# Reshaping a minibinder for a freshwater metagenome protein

The target is an unannotated protein from a freshwater metagenome. Its binding site spans a strand edge, neighbouring helices and several loops.

Target sequence: MAAALGGTVVRAPEPEVGWHDDVVSTLGDVIAPGPWMQWHYDVFTVPPGAEALAQSARAPQAFRLGHSFATQFHPEANDSIIARWSSGKGGDELRAQGIAVADLRIETARNVLTSRPNASRLVDWYVEHVVGS

Starting minibinder, 92 residues: RGFVVFFRRKEGSDDRVEAVIFYRDKNGNIRSETVELPRDFTFDDFLDSDAFKKARAAGDLPPADLRPFILDLFDKAADLPPDSSQLLFLYD

Backbone model:
Amino acid sequence: MAAALGGTVVRAPEPEVGWHDDVVSTLGDVIAPGPWMQWHYDVFTVPPGAEALAQSARAPQAFRLGHSFATQFHPEANDSIIARWSSGKGGDELRAQGIAVADLRIETARNVLTSRPNASRLVDWYVEHVVGS
Amino acid sequence: RGFVVFFRRKEGSDDRVEAVIFYRDKNGNIRSETVELPRDFTFDDFLDSDAFKKARAAGDLPPADLRPFILDLFDKAADLPPDSSQLLFLYD
């Protein structure tokens, strides 16, 4: 994704899978610290000309370029998505990392109560301030 | 017009990426197009792809409808978008 916008994509030393609450942003009212689902094996760099909007200690987490907005975290995550991602190969990958699928699903049910409203606020901001600017 | 794009690594490849482009067609239906690109593709390579050109030509998602489209796609993500590592909101 960052390569598509002129950045680079590099393989992370460790996969990042799970709920995190440590995103730091200059737009803290819009891009909450979390909890956000992370499920990725690569990280991006912020493209030339793009505005870095959020990061964590592990990776860049969001940037804006013109009318485009990109995230590393998954604002779309919900119970159904995590159920699908954690079955099959995804479940094998979780087990290989010592993550119990059942525990992740319980954590998801709890965290979406917070992340879904935060995702709606993020989408509102994108429509009003990125597209509308 | 607006789009939501999910990027994922192509299974079995270290140097290929798939971009799954969601758009709303002129009948109001959510559609998708997929393009395979080398990992070092540029944004222009993506924009010039046959898949994006098709989505752009068929898409009908003005700013007023963008919020409900994005939120509806999020509600349907388990059934529609593939597993992905990164997300792009794009307005053309």

All structures and binding outcomes here are computed predictions, and none comes from an experiment. Every swap is made in the binder, and each design is compared with the current lead, initially the starting sequence.

## Tyr91 to Pro

Tyr91, on the binder's fourth strand, rests against target His67 and Val131. Does proline here enhance binding?

Prediction: No, it reduces binding. Pro91 keeps only the His67 contact. Losing Val131 may matter, as may proline's poor fit in strands.

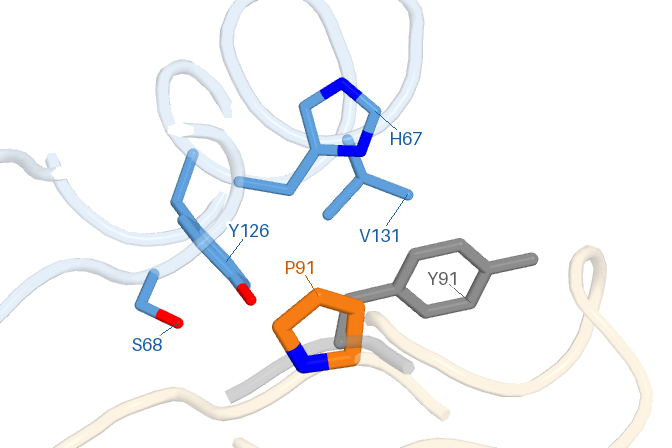
Tyr91 (gray) to Pro (orange), with target His67, Tyr126 and Val131 in blue. Dashes in these pictures mark polar contacts in a single prediction; the text counts only contacts that most of the models share.

## Asp83 to Pro

Asp83 sits in a loop with no steady target contact. True or false: relative to the current lead, proline would favor binding.

Prediction: True. Pro83 nestles against target Trp39 and Trp85, whose aromatic faces probably suit its nonpolar ring better than a charged group. This design becomes the current lead.

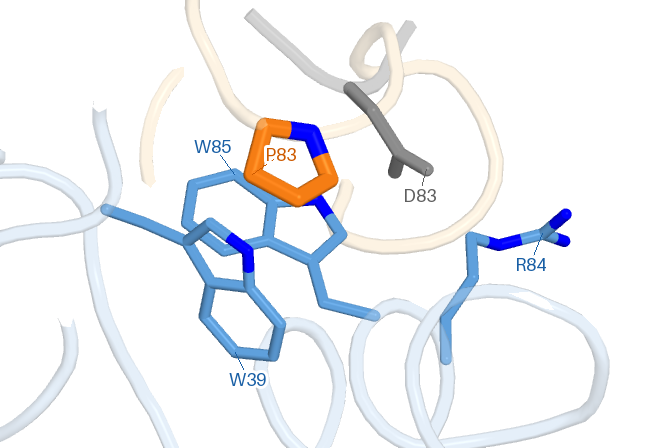
Asp83 to Pro, with target Trp39, Arg84 and Trp85.

## Phe41 to Tyr, Pro81 to Val, Tyr91 to His

In the binder's loops, Phe41 has no steady partner and Pro81 makes a backbone hydrogen bond to target Trp85. Tyr91 meets target His67, Tyr126 and Val131. What do these swaps do to binding?

Prediction: Nothing notable; the lead stays. Tyr41 grazes target Ala4, Val81 keeps the bond, and His91 retains Val131, which may help explain why histidine is tolerated where proline is not.

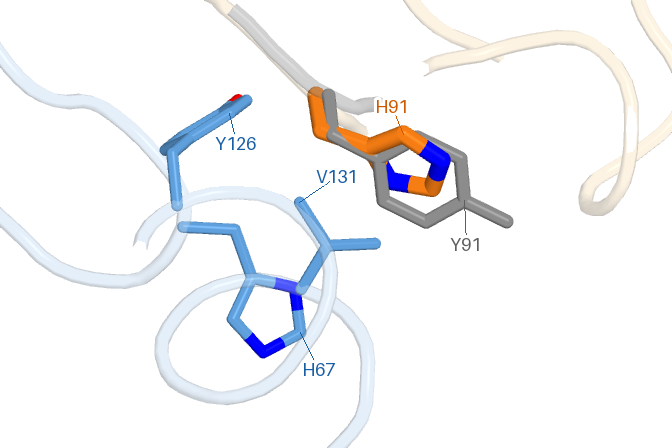
Tyr91 to His, with target His67, Tyr126 and Val131.

## Pro81 to Val, Leu88 to Glu, Phe89 to Tyr

Pro81 bonds to target Trp85. On the fourth strand, Leu88 touches target Ala70, while Phe89 pairs backbones with target Phe69 and lies against it and Tyr126. Does this variant enhance binding?

Prediction: No, it reduces binding. All three new residues make only glancing contact, and the Phe69 pairing disappears. Added polarity on the strand is the likelier cause, since Val81 is tolerated in the previous design.

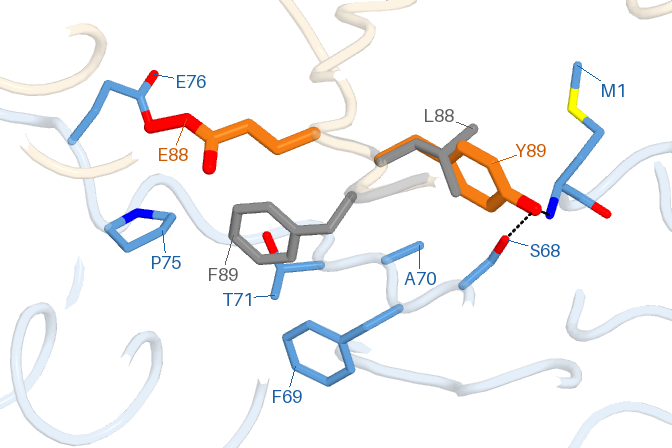
Leu88 to Glu and Phe89 to Tyr near target Phe69 and Ala70, with the old binder laid onto the new pose.

## Leu87 to Ile

Leu87, on the same strand, pairs backbones with target Thr71 and touches Pro75. True or false: isoleucine would favor binding.

Prediction: False; binding would be essentially unaffected. Ile87 keeps both contacts, suggesting that either aliphatic shape fits. The swap is not kept.

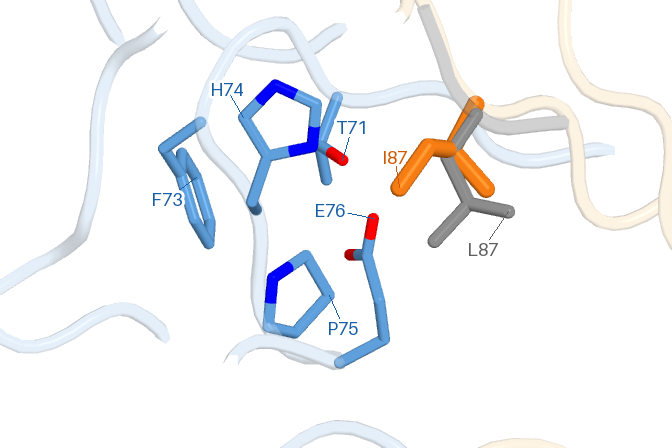
Leu87 to Ile, with target Thr71 and Pro75.

## Gln86 to His

Gln86, next along the strand, lies against target Phe44 and Gln72 and hydrogen-bonds to Gln72 and the Asp42 backbone. What does histidine do to binding?

Prediction: Binding holds steady, and the lead stays. His86 preserves the packing without those hydrogen bonds, so they may contribute little.

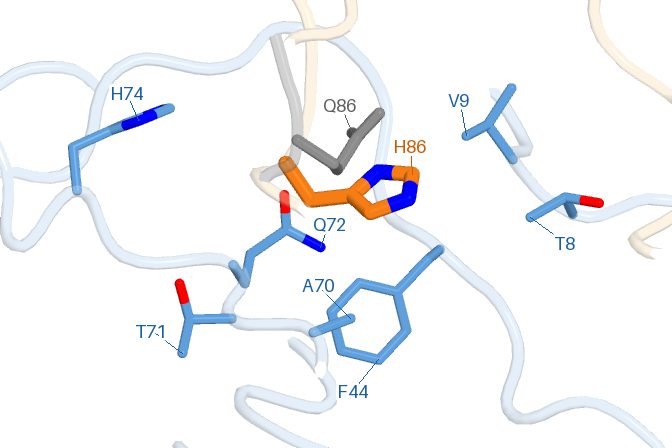
Gln86 to His, with target Phe44 and Gln72.

## Phe43 to Leu, Arg67 to Ser, Phe89 to Asp

Phe43, in the first helix, touches target Leu5. Arg67, in the third, bonds to target Ser120 and forms a salt bridge with Asp124. Phe89 lies against target Phe69 and Tyr126. Do these swaps enhance binding?

Prediction: No, they greatly reduce it. Leu43 still reaches Leu5, but Ser67 trades the salt bridge for a hydrogen bond, and Asp89 loses packing against Phe69 while staying paired with it. A charge among aromatic rings is probably costly, though no swap is isolated.

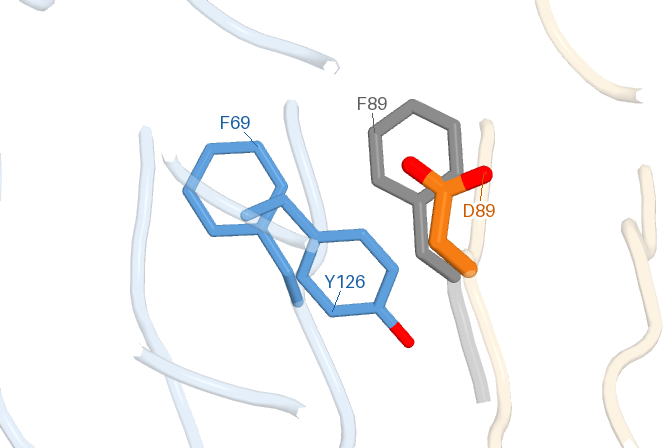
Phe89 to Asp, with target Phe69 and Tyr126.

## Phe7 to Leu, Phe41 to Leu, Pro83 to Asp

Phe7, on the first strand, and Phe41 lack steady target contacts; Pro83 touches target Trp39 and Trp85. True or false: these swaps would favor binding.

Prediction: False; they would disfavor it. Leu7 brushes target Val9, Leu41 finds no partner, and Asp83 leaves the tryptophans for target Tyr41. Undoing the earlier proline gain plausibly explains the decline.

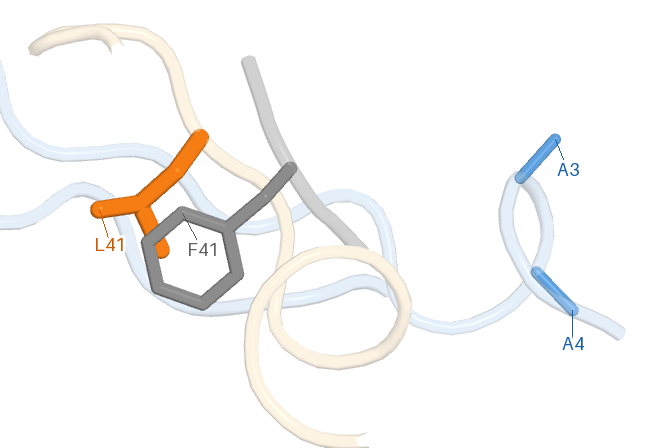
Phe41 to Leu, with target Ala3 and Ala4.

## Leu71 to Phe

Leu71, in the third helix, touches target Val123. What does phenylalanine do to binding?

Prediction: Nothing notable, so leucine stays. Phe71 additionally reaches target Ser120, but binder Ile70 loses target Tyr126 and binder Asp14 loses its salt bridge to target Arg11. The changes may cancel.

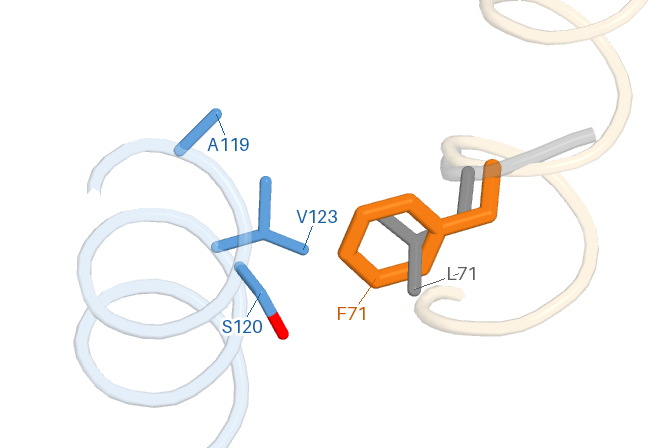
Leu71 to Phe, with target Ser120 and Val123.

## Phe41 to Ile, Ile70 to Phe, Ala78 to Arg

Phe41 has no steady partner. In the third helix, Ile70 sits against target Val123 and Tyr126, and Ala78 skims target Arg84. Does this variant enhance binding?

Prediction: No, it reduces binding sharply. Ile41 remains unengaged, Phe70 adds target Val127, and Arg78 makes a backbone hydrogen bond to Arg84. These contacts do not explain the drop; crowding at 70 or repulsion between arginines might.

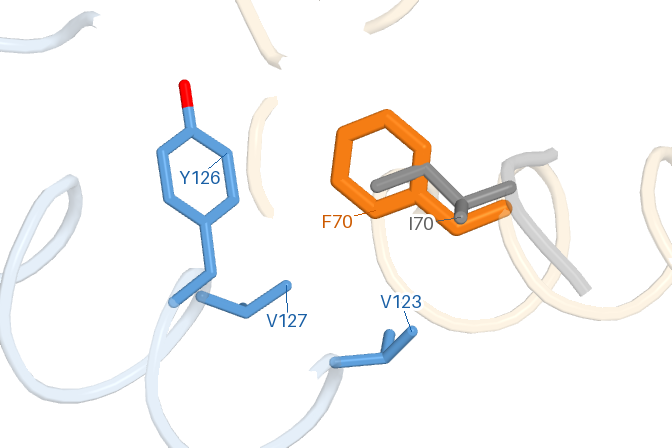
Ile70 to Phe, with target Val123, Tyr126 and Val127.

## Phe6 to Leu, Leu66 to Phe, Ile70 to Arg

Phe6, on the first strand, touches target Glu76. Helix residues Leu66 and Ile70 together cover target Val123, Tyr126, Val127 and Val131. True or false: these swaps would favor binding.

Prediction: False; they would strongly disfavor it. Leu6 and Arg70 make no lasting contact, and Phe66 shifts from Val127 and Val131 to Tyr126. This hydrophobic patch probably accommodates charge and extra bulk poorly.

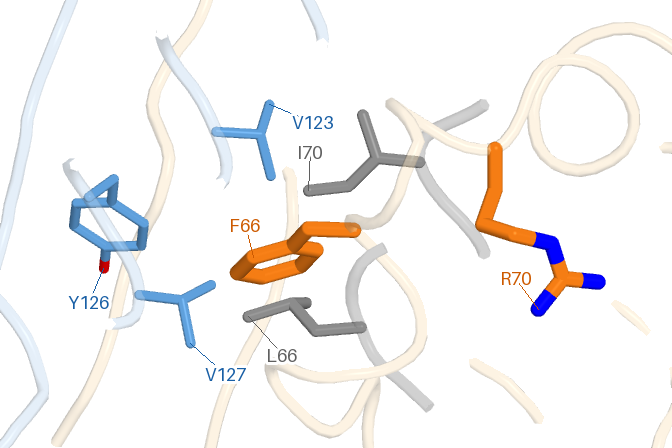
Leu66 to Phe and Ile70 to Arg near target Val123, Tyr126 and Val127, with the old binder laid onto the new pose.

## Phe43 to Glu

Phe43 leans on target Leu5. What does glutamate do to binding?

Prediction: It weakens binding. Glu43 touches target Ala4 and Leu5 and bonds backbone to backbone with Ala3, but its charge likely suits these nonpolar neighbours less than a ring does.

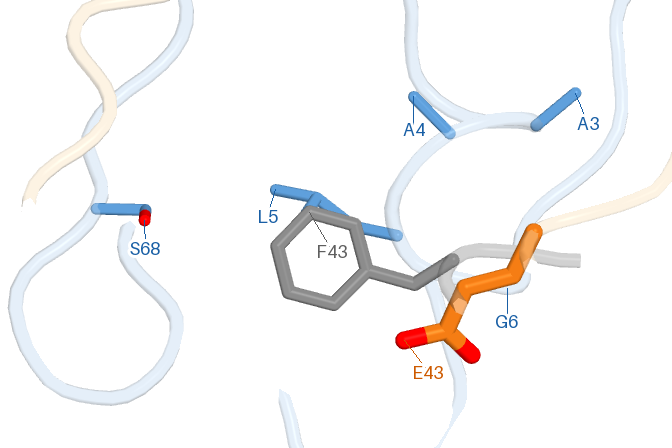
Phe43 to Glu, with target Ala3, Ala4 and Leu5.

## Arg9 to Met, Asp40 to Ser, Pro81 to Val

Arg9, on the first strand, forms a salt bridge with target Asp42 but lies near the like-charged target Arg11. Loop residue Asp40 has no steady partner, and Pro81 bonds to target Trp85. Does this variant enhance binding?

Prediction: Yes, it enhances binding and becomes the current lead. Met9 settles against target Val9 and Asp42, Ser40 stays unengaged, and Val81 keeps the bond. Relief of charge repulsion is a plausible reason, though the swaps are not separated.

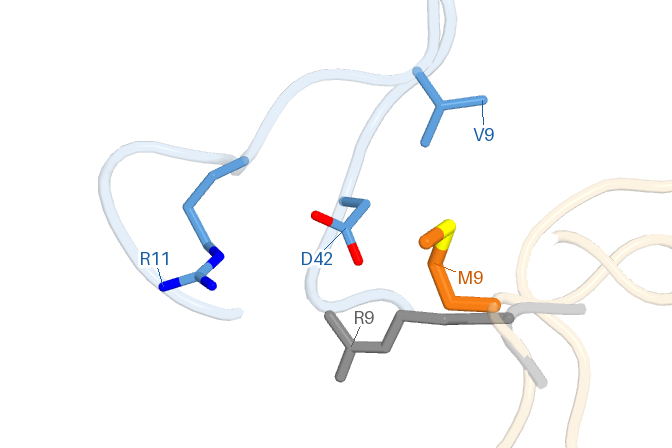
Arg9 to Met, with target Val9, Arg11 and Asp42.

## Asp50 to Pro, Ala78 to Gly, Ser84 to Asn

Asp50, in the second helix, has no steady partner. Ala78 meets target Ser80, Ile81 and Arg84, and loop residue Ser84 bonds to target His74. True or false: these swaps would favor binding.

Prediction: False; binding would be about the same, and the lead stays. Pro50 remains unengaged, Gly78 keeps only Arg84, and Asn84 hydrogen-bonds to target Trp39, Tyr41 and Asp42. Lost helix packing may offset the new bonds.

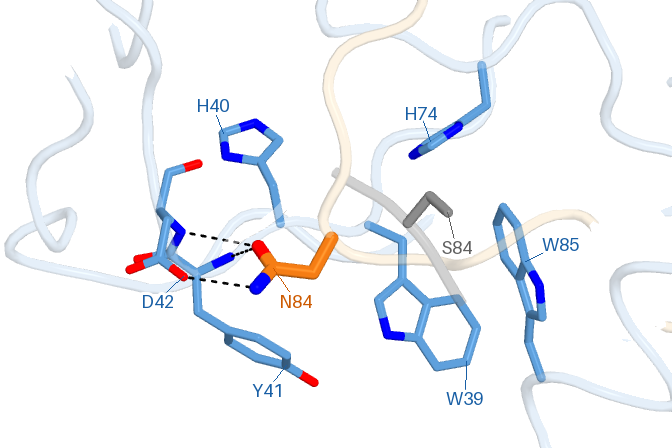
Ser84 to Asn, with target Trp39, Tyr41, Asp42 and His74.

## Phe74 to Met

Phe74, in the third helix, spans target Pro75, Glu76 and Val123. What does methionine do to binding?

Prediction: It weakens binding. Met74 loses Val123, and binder Asp79 loses its salt bridge to target Arg84. The broad ring seems to bridge the target's loop and helix better than a flexible chain.

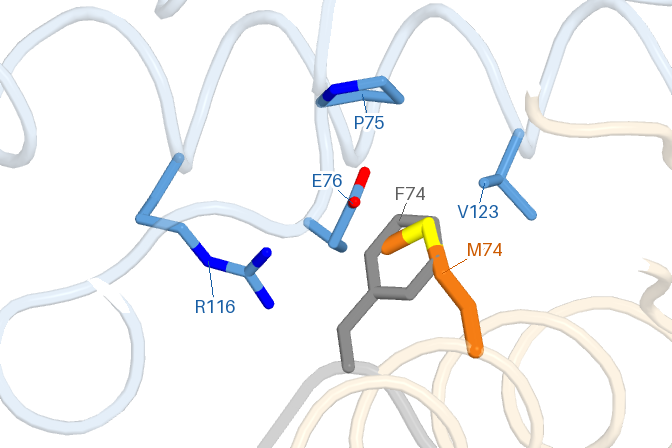
Phe74 to Met, with target Pro75, Glu76 and Val123.

## Leu66 to Tyr, Asp75 to Glu, Phe89 to Val

Leu66 touches target Val127 and Val131, helix residue Asp75 forms a salt bridge with target Arg116, and Phe89 meets target Phe69 and Tyr126. Does this variant enhance binding?

Prediction: No, it greatly reduces binding. Glu75 keeps the bridge, but Tyr66 loses Val127, and Val89 retains backbone pairing without packing against Phe69. Poorer hydrophobic fit at either position could be responsible.

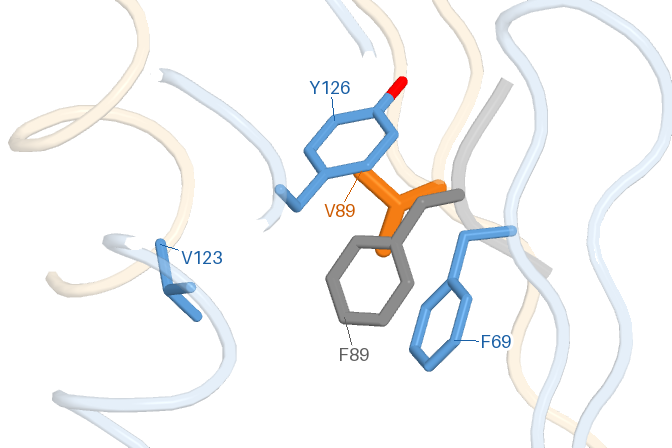
Phe89 to Val, with target Phe69, Val123 and Tyr126.

## Ser85 to Ala, Leu87 to Phe, Leu90 to Val

These fourth-strand residues make backbone hydrogen bonds to target Gln72, Thr71 and Tyr126, respectively. True or false: the swaps would favor binding.

Prediction: False; they would disfavor it. All three bonds give way to faint contacts. Bulky Phe87 may push the strand away where isoleucine does not, though the other swaps could contribute.

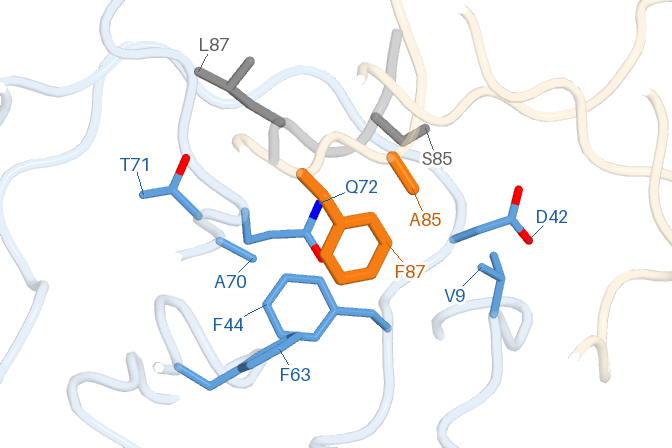
Ser85 to Ala and Leu87 to Phe, with target Ala70, Thr71 and Gln72.

## What does this target want from a binder?

The best design carries Arg9 to Met, Asp40 to Ser, Pro81 to Val and Asp83 to Pro. It is predicted to bind far better than the start, through a confidently modelled interface.

Final sequence: RGFVVFFRMKEGSDDRVEAVIFYRDKNGNIRSETVELPRSFTFDDFLDSDAFKKARAAGDLPPADLRPFILDLFDKAADLVPPSSQLLFLYD

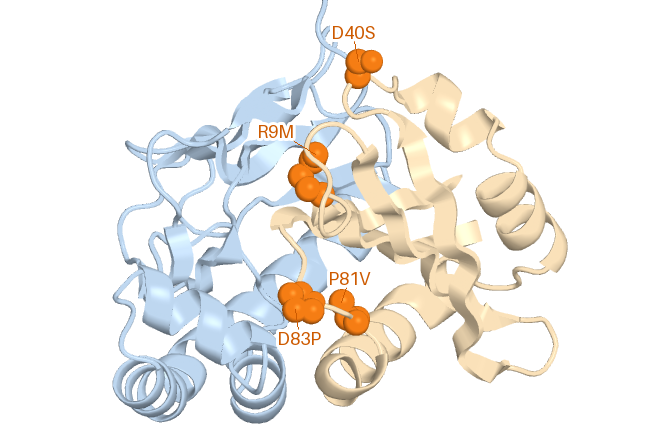
The final complex, with the target pale blue, the binder pale orange and changed side chains as orange spheres.

The predictions favor a binder strand paired with target Phe69 and Thr71, carrying leucine or isoleucine at 87, phenylalanine at 89 and a ring at 91 that reaches target Val131. Beside it, they favor a helix with aliphatic Leu66 and Ile70 and aromatic Phe74, flanked by salt bridges to target Asp124 and Arg116. At the edges, they favor Phe43 against target Leu5, Pro83 against target Trp85, and probably an uncharged residue at 9 near target Arg11.

They disfavor proline at binder position 91, glutamate at 43 and methionine at 74. Less certainly, because the evidence comes from combined swaps, they argue against charge at 70, 88 or 89 and against aromatic bulk at 66, 70 or 87.